Q: What chemical problem does this site on the DUF4440 domain-containing protein from Cytophagales pose for a nanobody?

A: It combines hydrophobic strand and helix side chains with loops rich in glycine and lysine. A binder must cover the greasy surface while satisfying the exposed backbone and charges beside it. All structures and binding effects here come from computational prediction, not laboratory measurement.

Q: Take these sequences, each numbered sequentially rather than by an antibody scheme.

Target: MNKLQIMVFALVWGGLLATHTSANAQTHKKDMEKIQTLITTIVGAADSRNATTLEKHLHPEFRVVANRFGGDDAKVLPKKVYLDLIKAGKIGGDKRSIAIESIDVKDHIAVAKATLTGSKAVFTSFYQFVKNAQNEWLLINDMPLINAKN

Starting nanobody: QVQLVESGGGLVQAGGSLRLSCAASGRTDSINIMGWFRQAPGKEREFVAAITWPYDFTYYADSVKGRFTISRDNAKNTVYLQMNSLKPEDTAVYYCAAGNGYDNIKREENYNYWGQGTQVTVSS

Co-folded model of the target and the binder:
């Protein structure tokens, strides 16, 4: 095999890979932008106690999982309980700044990490998202680490 | 500074109910937990119940589970302890406490602010 045959084979292989990678990169970029917008929308809705907007973007099986929060085990807050607490004014209503640290999308699932800084606490949240049959991204799990400020 | 004021203590017969209140004032933006401790004569102060912000998770000592309920009114910065099915063993001074940490909330050391206490006496 001479150097020219190797070079031609590599260019053809590289060209096919680049074309496929470019199409996947556009789809991936679009989904990443949707997840960024979804995080901002969900956090803003919780901060304004907008239960209607929250319900729209939460999967039916949504939960908050807070491990070792106040104790030595996990606490789980199902969607209905979470929304009821928002409606009652028992949670939410604190304006939080958002720093999205990472988003990783694989086909119809995604994970994200964000730091949310409020007036009383800093949340390091690990989010999980699913894309439903209607191609809508929904938040299905929030696993926050919650630290007091100072 | 945070100031805590308890109310609702008193004398009640065994099997009866009382509701304690704790109003927080001052720099309440630094409060992430509120709870109740109690101290009977000649005994160490012990954990009773706590409630957290956010998510309003509740925590109870085993001795009060199913009988006592802690709740919060964020609009008034007030925490309540509903005490049902009271026993003579529940007789103590009840202290409201507040803190900003989330670890080990059953320990006194996690609470930075304390009320002066309210007496609860349960007679036979």

What do the nanobody mutations P54Q and N100R do?

A: P54, in CDR2, lies against target F123 and I146; N100, in CDR3, meets target A148. Computed binding goes up, making this mutant the current lead. Q54 contacts target F69 and F123, while R100 only grazes A148. Replacing proline may let CDR2 settle differently, though either mutation could be responsible.

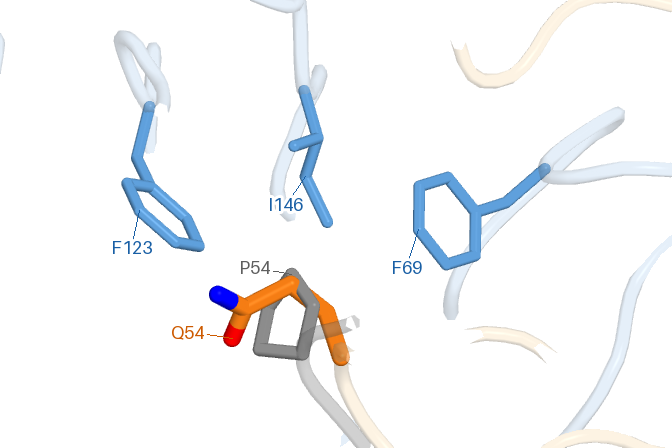
P54Q beside target F69, F123 and I146, with the old side chain gray, the new one orange and target residues blue. The close-ups each come from a single predicted structure, whose polar contacts are dashed; the discussion ignores those that don't recur across predictions.

Q: What about Y55F with Y111V?

A: Y55 sits among target V64, L77, Y82, P144 and I146; Y111, in CDR3, has no steady contact. The pair is predicted to improve binding and is kept. F55 trades target P144 for I91, and V111 stays clear. Dropping a hydroxyl plausibly suits this hydrophobic pocket.

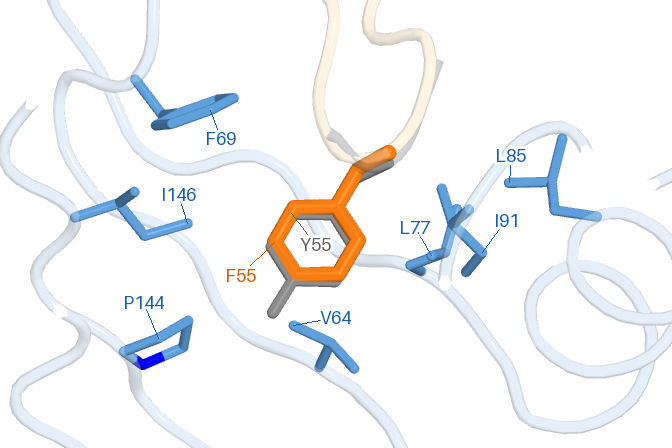
Y55F amid target V64, L77, I91 and I146.

Q: And Y102G with R107K?

A: In CDR3, Y102 touches target F69 and I146 and hydrogen-bonds backbone to backbone with G70; R107 forms a salt bridge with target D72. This mutant scores above the current lead in the prediction and replaces it. G102 retains the backbone bond, K107 loses the bridge, and CDR1 gains hydrogen bonds to target K120. Removing the ring may let the loops reseat.

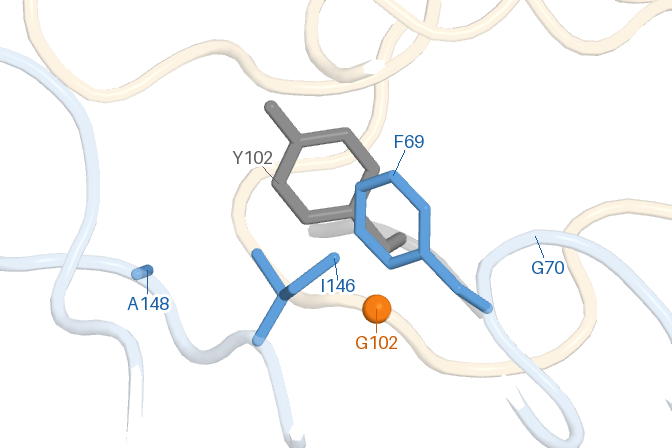
Y102G near target F69, G70 and I146.

Q: How do S30G, D56E and D103G fare?

A: S30, in CDR1, has no steady contact, D56 touches target L85, and D103 brushes target G70. Predicted binding is improved, and all three carry forward. E56 reaches target K90, both glycines make slight contacts, and nanobody G101 gains a backbone bond with target G70. The longer acid may suit the lysine, while G103 may help CDR3 bend.

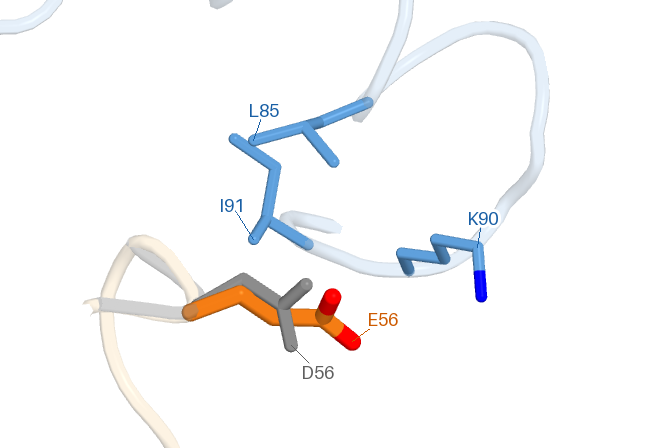
D56E beside target L85, K90 and I91.

Q: What follows from G30D, N32R and F57L?

A: G30 skims target K120, A148 and K149; N32 touches target F69 and bonds to K120's backbone; F57 covers target A66, F69, K75 and L77. Computed binding goes down sharply, so the current lead stands. D30 grazes target N150, R32 exchanges F69 for A148, and L57 loses A66. Leucine may cover this patch less fully than a ring.

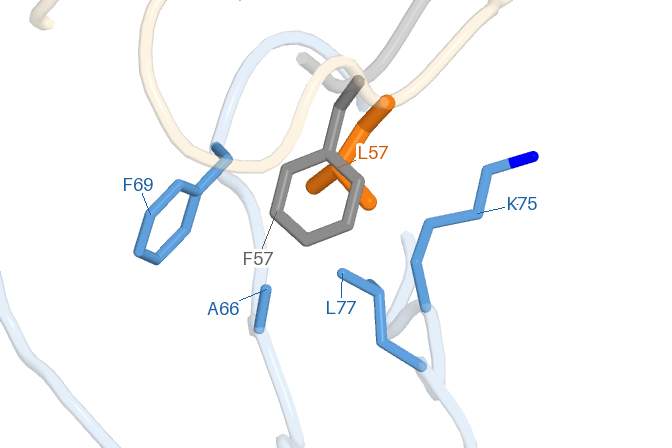
F57L against target A66, F69, K75 and L77.

Q: What of I31F, Y59F and R100Y?

A: I31 brushes target K120. Y59 rests on target G70, G71 and K75 and hydrogen-bonds to F69's backbone; R100 touches target A148 and bonds to N150's backbone. The mutant comes out behind in the prediction and is dropped. F31 gains a backbone bond to K120, but F59 and Y100 keep only their packing. The lost hydrogen bonds may explain the decline.

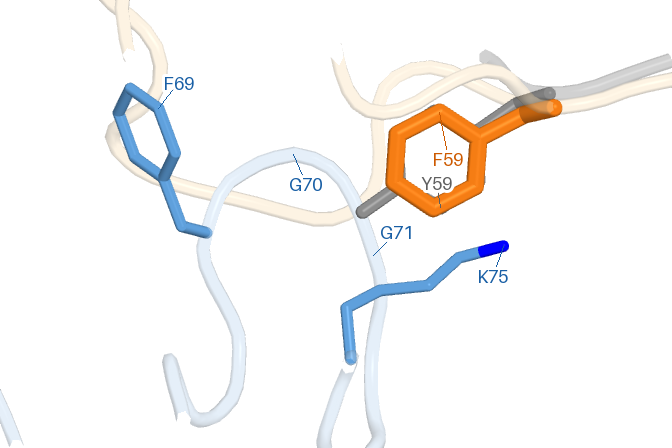
Y59F alongside target F69, G70, G71 and K75.

Q: Suppose the mutations are E56D, T58E and Y59G.

A: E56 meets target K90, T58's backbone bonds to target K75, and Y59 lines the target's F69–G71 loop. Predicted binding is greatly reduced, and the mutant is discarded. No reliable complex emerges, so new contacts are unknown. Losing both the tyrosine's ring and its hydroxyl is one plausible cause.

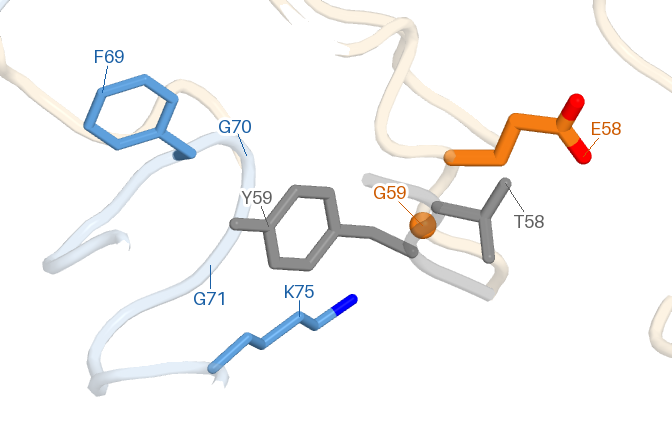
Y59G and T58E near target F69, G70, G71 and K75.

Q: And Y59S, R100S and G101P?

A: Y59 bonds to the backbone of target F69, R100 to that of N150, and G101 to that of G70. The prediction puts this mutant far below the current lead, which stays. S59 bonds to G70 but loses the ring's packing, and S100 merely grazes target A148. P101 meets target I146, N147 and A148 without the G70 bond, perhaps because proline lacks a backbone NH.

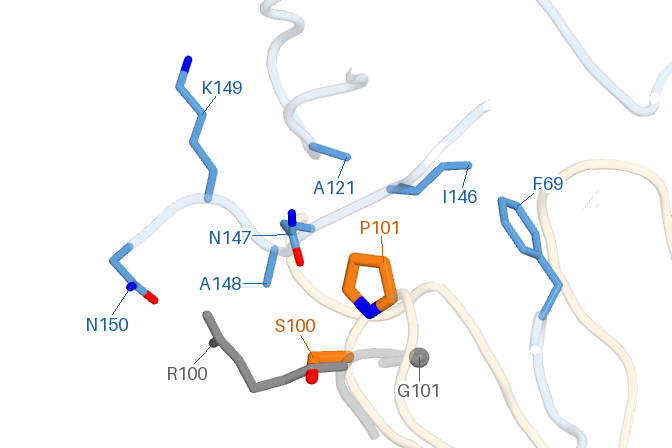
G101P and R100S near target I146, N147, A148 and N150.

Q: What happens with G30S, W53L and K107R?

A: G30 lightly touches target K120, A148 and K149, W53 in CDR2 leans on K120, and K107 has no steady partner. Computed binding goes up, giving a new current lead. S30 brushes A148, L53 makes no lasting contact, and R107 restores the salt bridge to target D72. Nanobody D29 gains a backbone bond with K149. These gains may outweigh the lost K120 contacts.

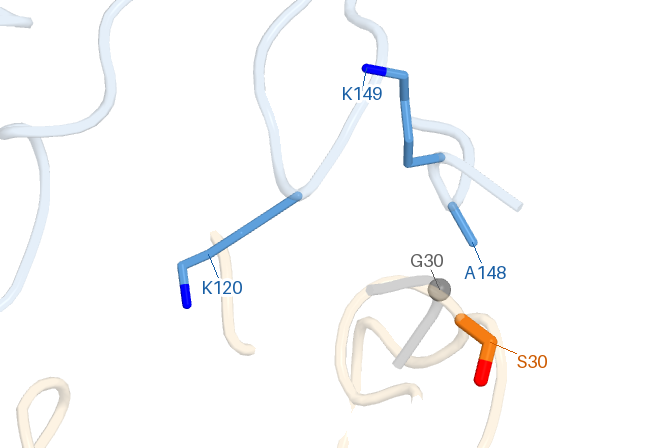
G30S near target K120, A148 and K149.

Q: How about Q54I with E56D?

A: Q54 now contacts target F69, A121, F123 and I146, while E56 meets target K90. The pair is predicted to impair binding severely and is not kept. I54 loses A121, D56 only skims target L85 and K90, and nanobody F55 loses target F123 and P144. A branched residue and a shorter acid flanking F55 may shift its fit.

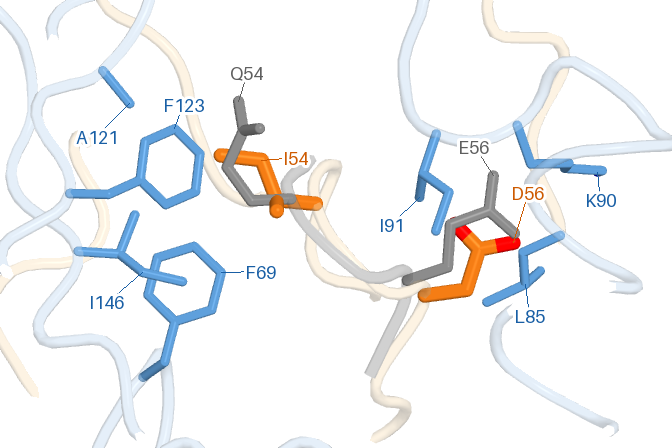
Q54I and E56D with target F69, K90, A121, F123 and I146.

Q: What do R27S and N104I do?

A: R27, in CDR1, grazes target N150; N104 lies against target G71 and D72, hydrogen-bonding to the latter. Predicted binding is much reduced, leaving the current lead in place. S27 loses contact. I104 still packs, but its side chain cannot hydrogen-bond, and the nanobody's R107 bridge and G101 bond vanish too. This acidic spot probably prefers a polar neighbor.

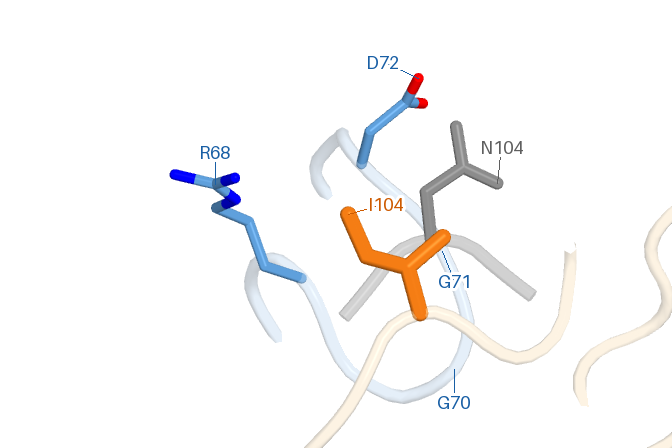
N104I beside target G70, G71 and D72.

Q: And F57I with G101S?

A: F57 spans target A66, F69, K75 and L77, and G101 bonds to target G70. The mutant comes out far behind in the prediction and is set aside. I57 misses A66, as leucine did, and S101 loses contact while nanobody G102 takes over the G70 bond. The interface may need both the flat ring and glycine's flexibility.

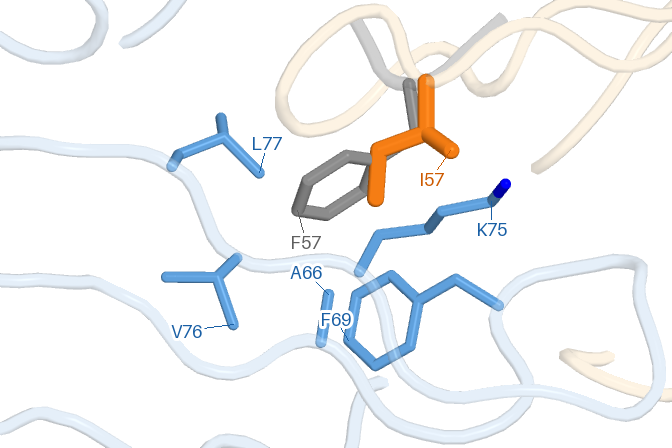
F57I against target A66, F69, K75 and L77.

Q: What about D29E, F55A and E56L?

A: D29 hydrogen-bonds to target K149 and N150, F55 fills the pocket around target V64, L77 and Y82, and E56 meets target K90. Computed binding goes down steeply, and none is retained. The modelled placement is too uncertain to assign contacts. Alanine would probably leave the pocket underfilled, though the altered acids may also matter.

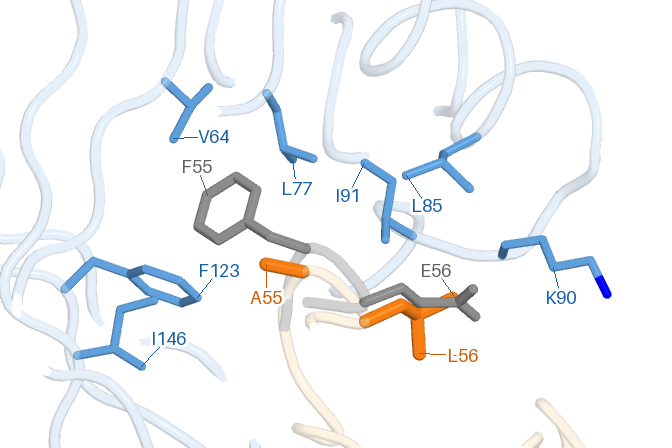
F55A and E56L near target V64, L77, K90 and I146.

Q: How does R27S fare with G103Y?

A: R27 brushes target N150, and G103 skims target G70 and G71. This mutant scores below the current lead in the prediction and is rejected. S27 has no steady contact, Y103 only grazes G70, and nanobody D29 and R100 lose bonds to target K149 and N150. Both R27S mutants lose that D29 bond, so R27 may help position CDR1.

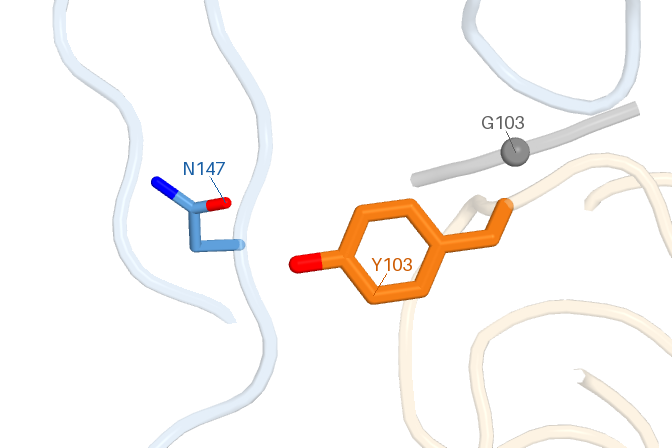
G103Y with target N147.

Q: And E56D with G103D?

A: E56 rests against target K90, and G103 lightly touches target G70 and G71. Predicted binding is reduced, so the current lead holds. D56 only brushes target L85, K90 and I91, while D103 keeps the same faint contacts. Both reverse earlier mutations, suggesting that glutamate's reach, glycine's flexibility or both are useful.

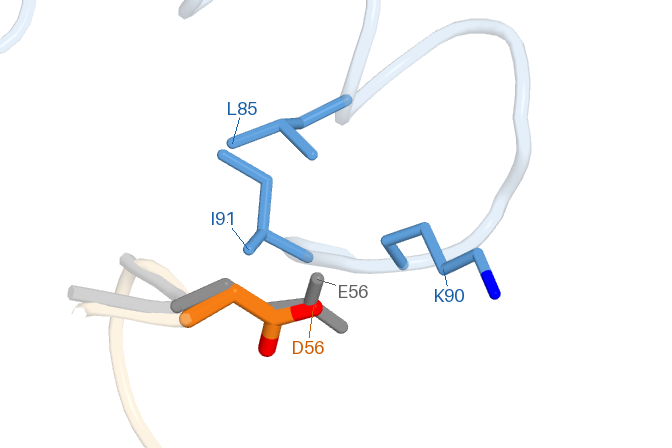
E56D beside target L85, K90 and I91.

Q: What do F57D and G103P give?

A: F57 covers target A66, F69, K75 and L77; G103 borders target G70 and G71. They are predicted to impair binding heavily and are dropped. No dependable binding arrangement is found. Aspartate would put charge on a largely hydrophobic patch, and proline may constrain CDR3.

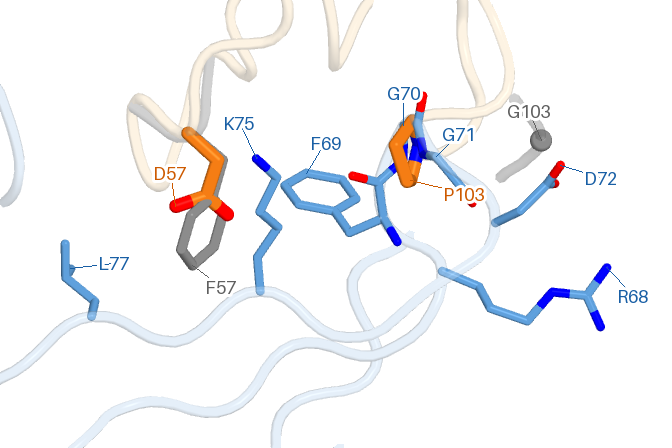
F57D and G103P, laid onto the earlier design's pose, near target F69, G70, G71, K75 and L77.

Q: Which design is best overall?

A: The current lead left by G30S, W53L and K107R. It scores far above the start in the prediction, with a confidently modelled interface. Its net mutations are W53L, P54Q, Y55F, D56E, N100R, Y102G, D103G and Y111V.

Final nanobody: QVQLVESGGGLVQAGGSLRLSCAASGRTDSINIMGWFRQAPGKEREFVAAITLQFEFTYYADSVKGRFTISRDNAKNTVYLQMNSLKPEDTAVYYCAAGRGGGNIKREENVNYWGQGTQVTVSS

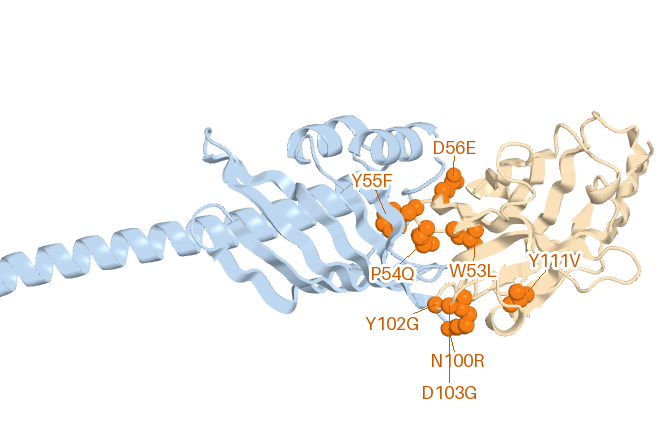
The final complex, with the target pale blue, the binder pale orange and side chains differing from the start as orange spheres.

Q: What does this target want from a binder?

A: The predictions favor an aromatic CDR2: F55 in the pocket of target V64, L77, Y82 and I146, F57 across target A66, F69 and L77, and Y59 offering a ring and hydroxyl to the target's F69–G71 loop. Alongside, they favor Q54 near target F123 and the longer acid E56 at target K90.

In CDR3, they favor glycines at 101–103 near target G70, with polar N104 and positive R107 facing target D72. Nanobody D29 and R100 hydrogen-bond to the target's C-terminal end.

They disfavor mutants that strip the CDR2 rings, shorten E56, replace R27, make position 104 hydrophobic, or put side chains at 101 or 103. Because mutations always come in groups, each individual preference remains an inference.